A binder for this site has to cover greasy side chains on helices and loops while accommodating the charged residues among them, since a buried charge without a partner is costly. The target is a DUF721 domain-containing protein from Ignavibacteria, and the binder is an antibody Fv. Every structure and outcome here is a computed prediction, with no experimental check.

Target: MFKKFGDVFYSDPAFENIRKTIKNAEITEKFHEIFPGLEDHVTVTKFRNGALSLYVDNSVLKHELKTNDQLMINRINTWFKEEVVTEIKFVNKV

Starting Fv: VH: QVHLQQSGAELLRPGTSVKMSCKASGYISSLDYIGWTKQRPGHGLEWIGDIWPIIDKTNYNEKFKGKATLTADKSSSTAYMQFSSLTSEDSAIYYCARTESILDYPGSMKYWGQGTSVTVSS VL: DIILTQDELSNPVTSGESVSISCRSSKSLLNPAGENLLNWFLQRPGQSPQLLIYLGSNRLSGVSDRFSGSGSGTDFTLEISRVKAEDVGVYYCQQAYKLRRTFGGGTKLEIK

Folding the sequences together gives this model.
Amino acid sequence: MFKKFGDVFYSDPAFENIRKTIKNAEITEKFHEIFPGLEDHVTVTKFRNGALSLYVDNSVLKHELKTNDQLMINRINTWFKEEVVTEIKFVNKV
Amino acid sequence: QVHLQQSGAELLRPGTSVKMSCKASGYISSLDYIGWTKQRPGHGLEWIGDIWPIIDKTNYNEKFKGKATLTADKSSSTAYMQFSSLTSEDSAIYYCARTESILDYPGSMKYWGQGTSVTVSS
Amino acid sequence: DIILTQDELSNPVTSGESVSISCRSSKSLLNPAGENLLNWFLQRPGQSPQLLIYLGSNRLSGVSDRFSGSGSGTDFTLEISRVKAEDVGVYYCQQAYKLRRTFGGGTKLEIK
Repeated sequence: MFKKFGDVFYSDPAFENIRKTIKNAEITEKFHEIFPGLEDHVTVTKFRNGALSLYVDNSVLKHELKTNDQLMINRINTWFKEEVVTEIKFVNKV
Repeated sequence: QVHLQQSGAELLRPGTSVKMSCKASGYISSLDYIGWTKQRPGHGLEWIGDIWPIIDKTNYNEKFKGKATLTADKSSSTAYMQFSSLTSEDSAIYYCARTESILDYPGSMKYWGQGTSVTVSS
Repeated sequence: DIILTQDELSNPVTSGESVSISCRSSKSLLNPAGENLLNWFLQRPGQSPQLLIYLGSNRLSGVSDRFSGSGSGTDFTLEISRVKAEDVGVYYCQQAYKLRRTFGGGTKLEIK
């Protein structure tokens, strides 16, 4: 779901830093709504410049998510109805 | 395509337990859920629980907690459901089903086994 | 738990007619992406359930275009046009909004 009420307000260049902060908070907040099966095993550690960084506490799961990272990207971008994520990075610690 | 083959019919006495199986053949995503449902004669479908084999995560209908135990063996692509302390109300057909992937959606049960008939006689 | 309610059909259906089967949810099944997380299944006599419609309105590949899903939020309808003998069975809706899935009570379709 895209934030329709904020489109005009947040399209203004003067509010670009606010837009970035809202997107970061939204992705971190919504990640477990988007992927409810992952809630205890995957942590969003960072989101910046289209790169979503994840910590995964299980190495087998981490490998499978790496293999399926494009499915994750597609699902997230469908949820937000725009290309907010372009790549997923897997980090070793939170 | 995925085919799910369930174990054969069981005739059991009250108070015993049963373990039934669900073996998949064909392509299987490791990110699939395997769900189990109960259908008593003349009744609808009742969800028992799911298992996500990659991390052994289970979710149970509260009604079946302590009654059903879901497990999986990834090396044989087989899921299991064990029922304990059987009663006549456990007489039903039990289906296993698989979702396509938990990454796309919480899942629609696309592939279904043929069912295992369990009869608990007094 | 999310409760799904399906009404009974009052009469057997004449072959060739259209029929509508309803499903009402105790909670909205619409996610923020605008998807309705409701599925429709058919269980023919003596067979396992089979998926017909996912995400409220999408037909699974190989399902006849005589089946059409519609509705949003809490109210959903499966429409079957030009009903045939092979459509006989029980139709279930299922919510996939939560991982802990639930089914409707089923709606039996009979042909006279």

Residues are numbered sequentially along each chain, not by an antibody scheme. At the start, the heavy chain loops cover target L38, L61, E64 and L65, while light CDR-L1 lies by target R75 and W79. Each round is compared with the baseline, the best design so far.

Round 1 makes heavy W52M in CDR-H2, where the tryptophan rests against target G37, L38 and L61. The mutation is expected to make little difference, and the baseline stays. Methionine keeps only L38, while heavy K57 settles against target G37 and heavy L103 reaches target L71. The large ring appears dispensable.

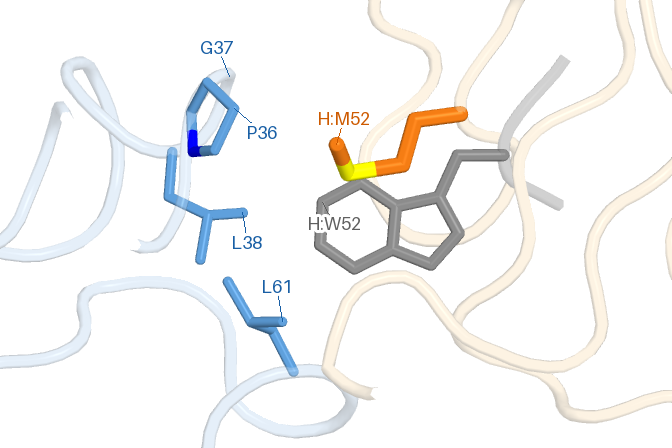
Heavy W52M near target G37, L38 and L61, with the old side chain gray, the new one orange and target residues blue. Only one of the repeated predictions is pictured each time, with dashes for its possible hydrogen bonds; the description keeps to bonds found in a majority of the models.

Round 2 tries light N31K in CDR-L1, replacing an asparagine that touches target W79. This is expected to hurt. Lysine finds no lasting partner. Despite new heavy chain contacts, light P32 leaves W79 and light E35 loses its salt bridge to target R75, suggesting that the loop is disturbed.

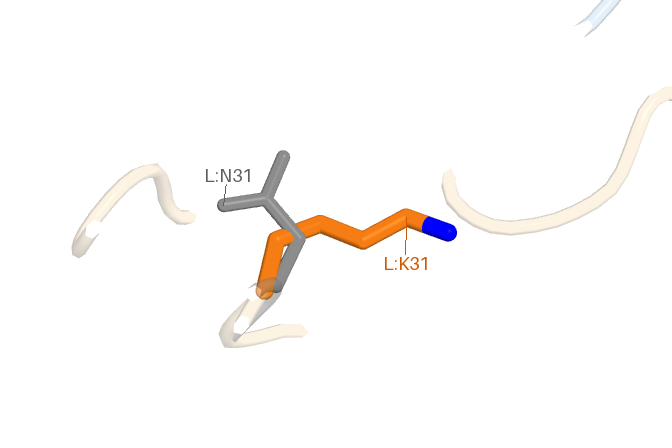
Light N31K, with the old binder laid onto the new pose and no target residue near enough to draw.

Round 3 puts tyrosine in the same spot beside target W79, as light N31Y. It too is expected to hurt. The ring keeps the W79 contact, but the bridge from light E35 to target R75 breaks again. Both larger residues may displace that charge pair.

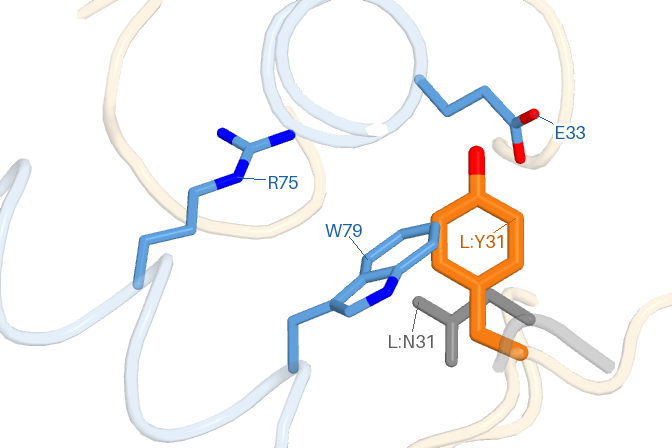
Light N31Y with target E33, R75 and W79.

Round 4 returns to the tryptophan over target G37, L38 and L61 with heavy W52L. The mutation is expected to help, and it enters the baseline. Leucine only grazes L38, but heavy K57 now lies against target G37 and heavy I102 against L38. Less bulk may let these neighbors approach, though the contacts do not clearly explain why leucine outdoes methionine.

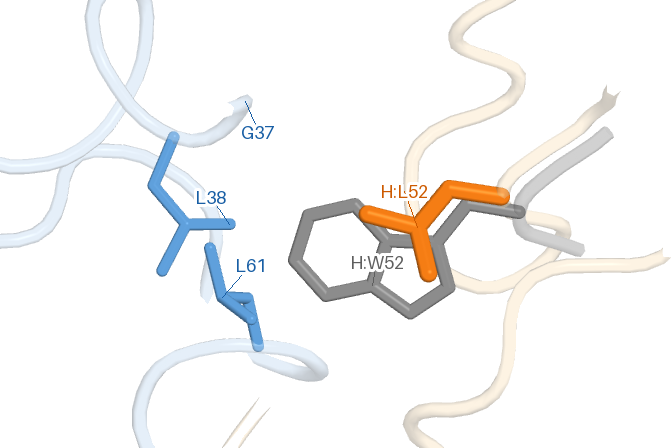
Heavy W52L with target G37, L38 and L61.

Round 5 combines heavy L31F, L103W and Y105H with light G34S. Heavy L31 touches target E64, heavy L103 sits among target F35, L65, N68 and M72, heavy Y105 leans on target R75, and light G34 brushes target K81. Together they are expected to hurt. Heavy F31 adds target L61, heavy W103 adds target L71 and a backbone hydrogen bond to R75, and light S34 hydrogen-bonds to K81. However, heavy H105 disengages and heavy I102 loses target L38. No single mutation can be blamed.

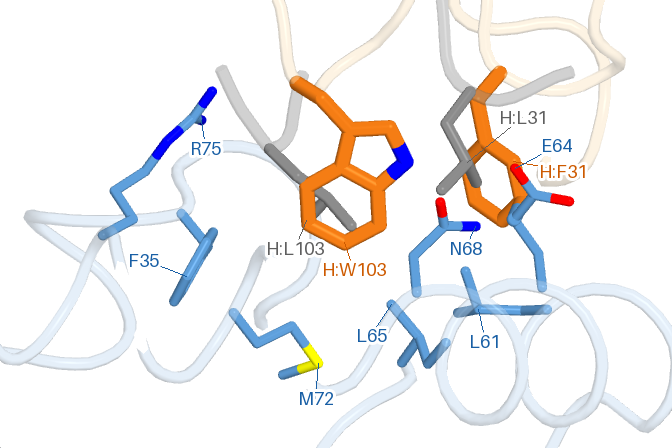
Heavy L103W and L31F with target F35, L61, E64, L65, N68, M72 and R75.

Round 6 makes light A33I, at an alanine lying against target W79. The change is expected to hurt. Isoleucine retains that contact and heavy K57 gains a salt bridge to target D40, but light N31 loses W79 and heavy I102 loses target L38. The branched side chain may nudge the binder out of position.

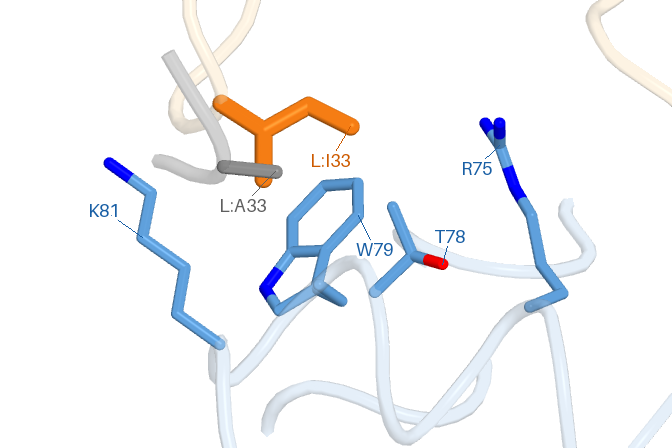
Light A33I with target R75, T78, W79 and K81.

Round 7 removes a hydroxyl in CDR-H3 with heavy Y105F, where tyrosine touches target R75. The expected effect is neutral, so the baseline stands. Phenylalanine makes no persistent contact, which suggests that the tyrosine contributes little.

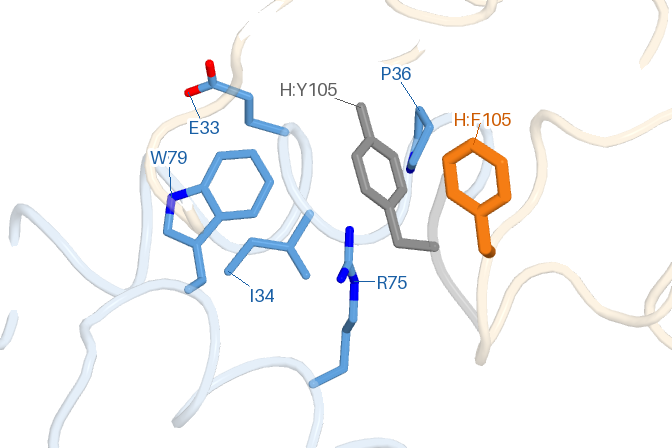
Heavy Y105F with target E33, P36, R75 and W79.

Round 8 revisits the alanine against target W79 with light A33Y. This is expected to hurt badly. The complex cannot be placed reliably, so there are no contacts to interpret. Taken with the isoleucine result, it points to little spare room here.

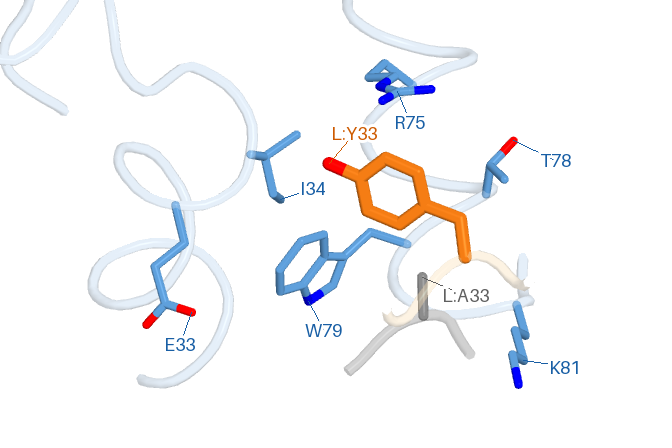
Light A33Y with target E33, R75, T78, W79 and K81.

Round 9 tests heavy I55M in CDR-H2, where isoleucine meets target H41 and L61. Methionine is expected to hurt, even though it keeps both and adds target N58, while heavy K57 pairs with target D40. The contacts leave this unexplained; a flexible chain may cost more to hold in place.

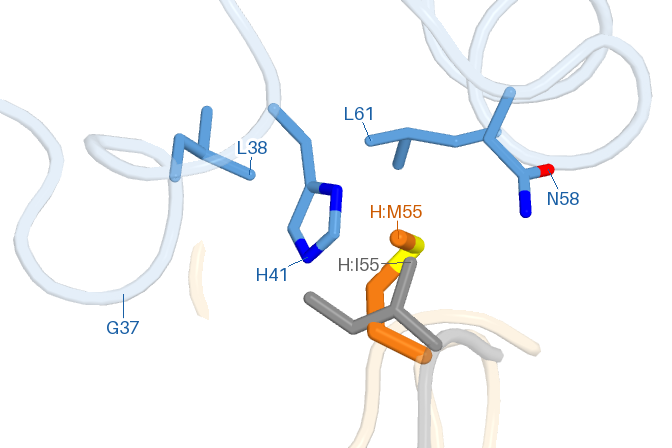
Heavy I55M with target H41, N58 and L61.

Round 10 makes heavy L31H in CDR-H1, at the leucine touching target E64. It is expected to hurt severely. Histidine hydrogen-bonds to E64, but heavy S30 loses its own hydrogen bond there, heavy I54 leaves E64, and heavy L103 leaves target L65. A polar ring seems to disrupt more than its new bond repays.

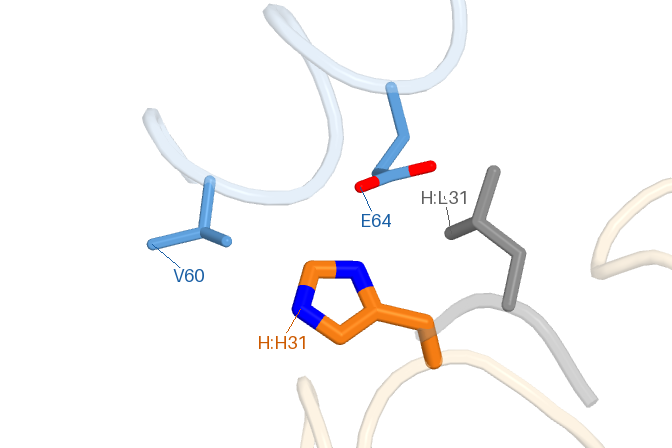
Heavy L31H with target V60 and E64, the old binder laid onto the new pose.

Round 11 introduces light E35H, replacing the glutamate paired with target R75. The mutation is expected to hurt a great deal. Histidine merely brushes target T78, and light L99 loses target P36, although heavy L31 gains target N68. The likely cause is the lost charge pair, which a mostly neutral histidine cannot supply.

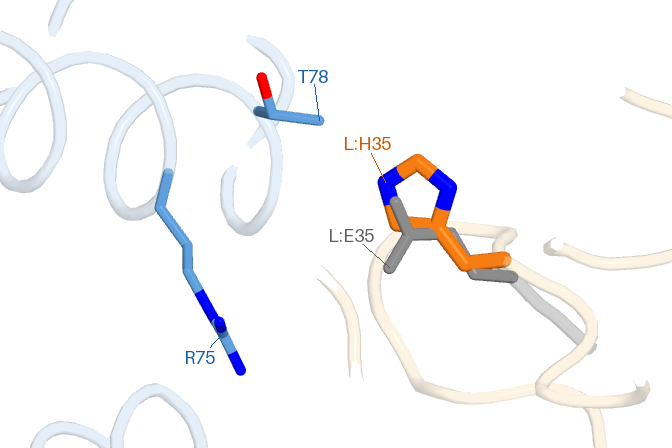
Light E35H with target R75 and T78.

Round 12 combines heavy L31F, D104R and S108A with light K98G. Of the old residues, only heavy L31 has a stable contact, with target E64. The set is expected to help, and all four join the baseline. Heavy F31 spreads across target L61, E64 and L65, heavy R104 skims target R75, and the other two stay out of contact. Better hydrophobic coverage is a plausible reason, but L31F is never tested alone and also appears in the unfavorable round 5.

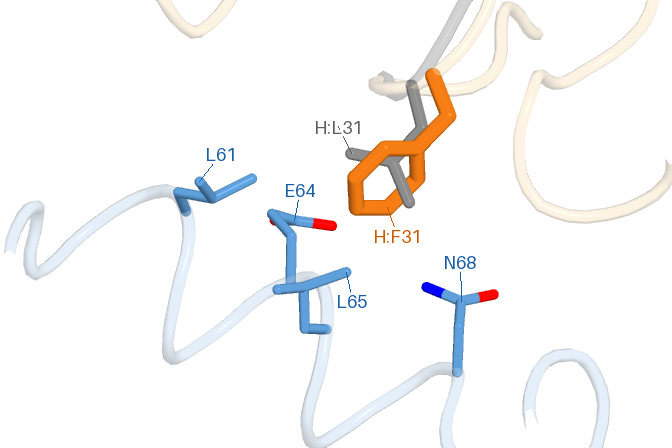
Heavy L31F with target L61, E64, L65 and N68.

Round 13 tries light P32M, at a proline resting on target W79. It is expected neither to help nor to hurt, and is not kept. Methionine holds W79 and also reaches target K30, so this position seems to tolerate a longer nonpolar chain without profiting from it.

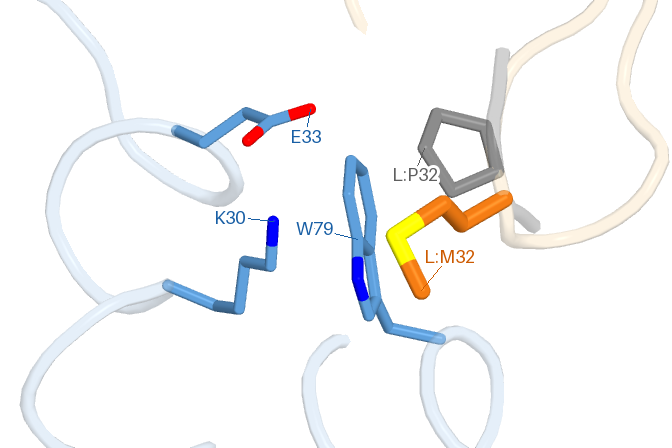
Light P32M with target K30, E33 and W79.

Round 14 makes heavy I102M in CDR-H3, where isoleucine now only skims target F35 and P36. This is expected to help, and the mutation is carried forward. Methionine lies against target F35 and L38. Its longer, unbranched chain probably reaches hydrophobic surface that isoleucine covers poorly.

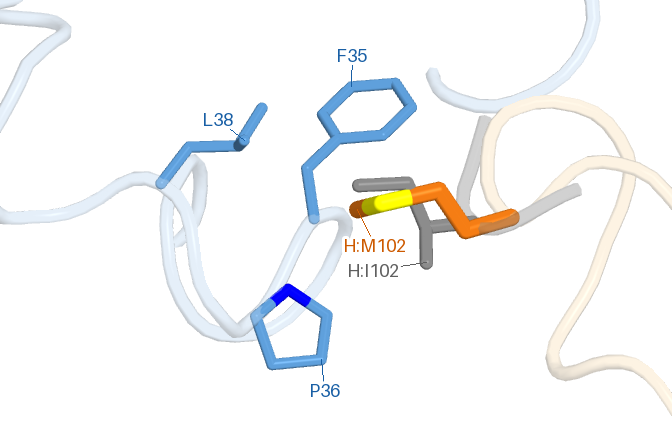
Heavy I102M with target F35, P36 and L38.

Round 15 brings together heavy F31P, I55L and P106E with light N31V. Heavy F31 covers target L61, E64 and L65, and heavy I55 meets target H41 and L61. Heavy P106 and light N31 graze target R75, the latter also target W79. The combination is expected to hurt badly. Heavy E106 forms a salt bridge to R75, heavy L55 adds target N58, and heavy M102 gains L61 and E64. But light V31 disengages, heavy P31 keeps only E64, and heavy S30 and I54 both lose E64. Proline may distort CDR-H1, though its share is unknown.

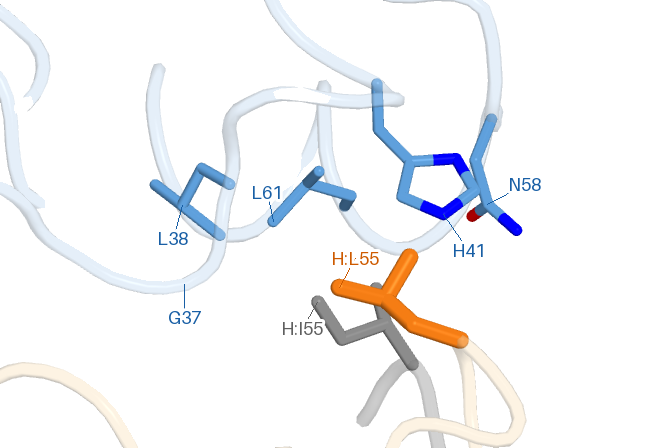
Heavy I55L with target H41, N58 and L61.

Round 16 makes heavy F31L, Y33P and M102F plus light L99T. Heavy F31 covers target L61, E64 and L65, heavy M102 meets target F35 and L38, and target P36 and G37 are touched by light L99 and faintly by heavy Y33. These changes are expected to hurt. Heavy F102 preserves the methionine's contacts, but heavy L31 keeps only E64, light T99 only P36, and heavy P33 nothing. Heavy L103 trades target L65 for L71. Thinner hydrophobic coverage may be responsible, with no one mutation isolated.

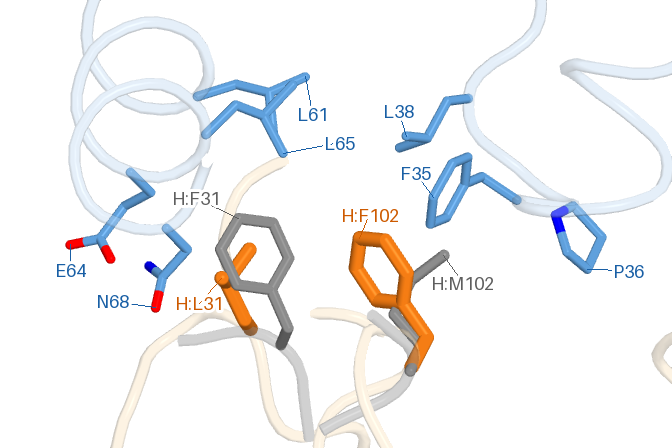
Heavy F31L and M102F with target F35, L38, L61, E64 and L65.

Round 17 combines heavy S30D and Y33F with light N31Y and E35D. Heavy S30 hydrogen-bonds to target E64, and light E35 pairs with target R75. Heavy Y33 lightly touches target P36 and G37, as light N31 does target R75 and W79. The set is expected to hurt severely. No dependable binding geometry emerges, so any cause is conjecture: heavy D30 could repel E64, light D35 may fall short of R75, and light N31Y is already unfavorable alone.

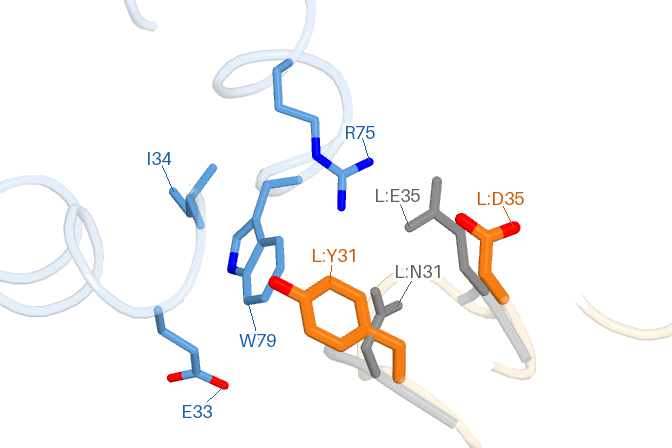
Light N31Y and E35D with target E33, R75 and W79, the variant laid onto the earlier design's pose.

The best design overall comes from round 14 and carries heavy L31F, W52L, I102M, D104R and S108A with light K98G. It is predicted to be far better than the start, with moderate confidence in the modelled interface.

Final Fv: VH: QVHLQQSGAELLRPGTSVKMSCKASGYISSFDYIGWTKQRPGHGLEWIGDILPIIDKTNYNEKFKGKATLTADKSSSTAYMQFSSLTSEDSAIYYCARTESMLRYPGAMKYWGQGTSVTVSS VL: DIILTQDELSNPVTSGESVSISCRSSKSLLNPAGENLLNWFLQRPGQSPQLLIYLGSNRLSGVSDRFSGSGSGTDFTLEISRVKAEDVGVYYCQQAYGLRRTFGGGTKLEIK

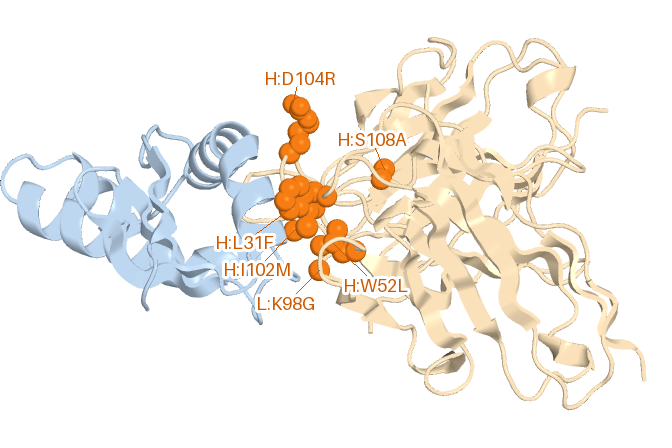
The final complex, with the target pale blue, the binder pale orange and mutated side chains as orange spheres.

For this target, the predictions favor nonpolar coverage of target F35, L38, L61 and L65. Methionine suits heavy 102, and leucine is preferred to tryptophan at heavy 52. Heavy F31, I54, I55 and L103 complete the patch, although the case for F31 rests on combined mutations, and light L99 covers target P36 and G37. Two polar anchors appear worth keeping: the heavy S30 hydrogen bond to target E64 and, with more direct support, the light E35 salt bridge to target R75. Beside target W79, the small light N31 and A33 are favored, while light 32 is more forgiving.

The predictions argue against bulk at light 31 or 33, histidine at heavy 31 or light 35, and methionine at heavy 55. A new hydrogen bond or salt bridge is no guarantee of improvement, especially when existing contacts are lost along the way.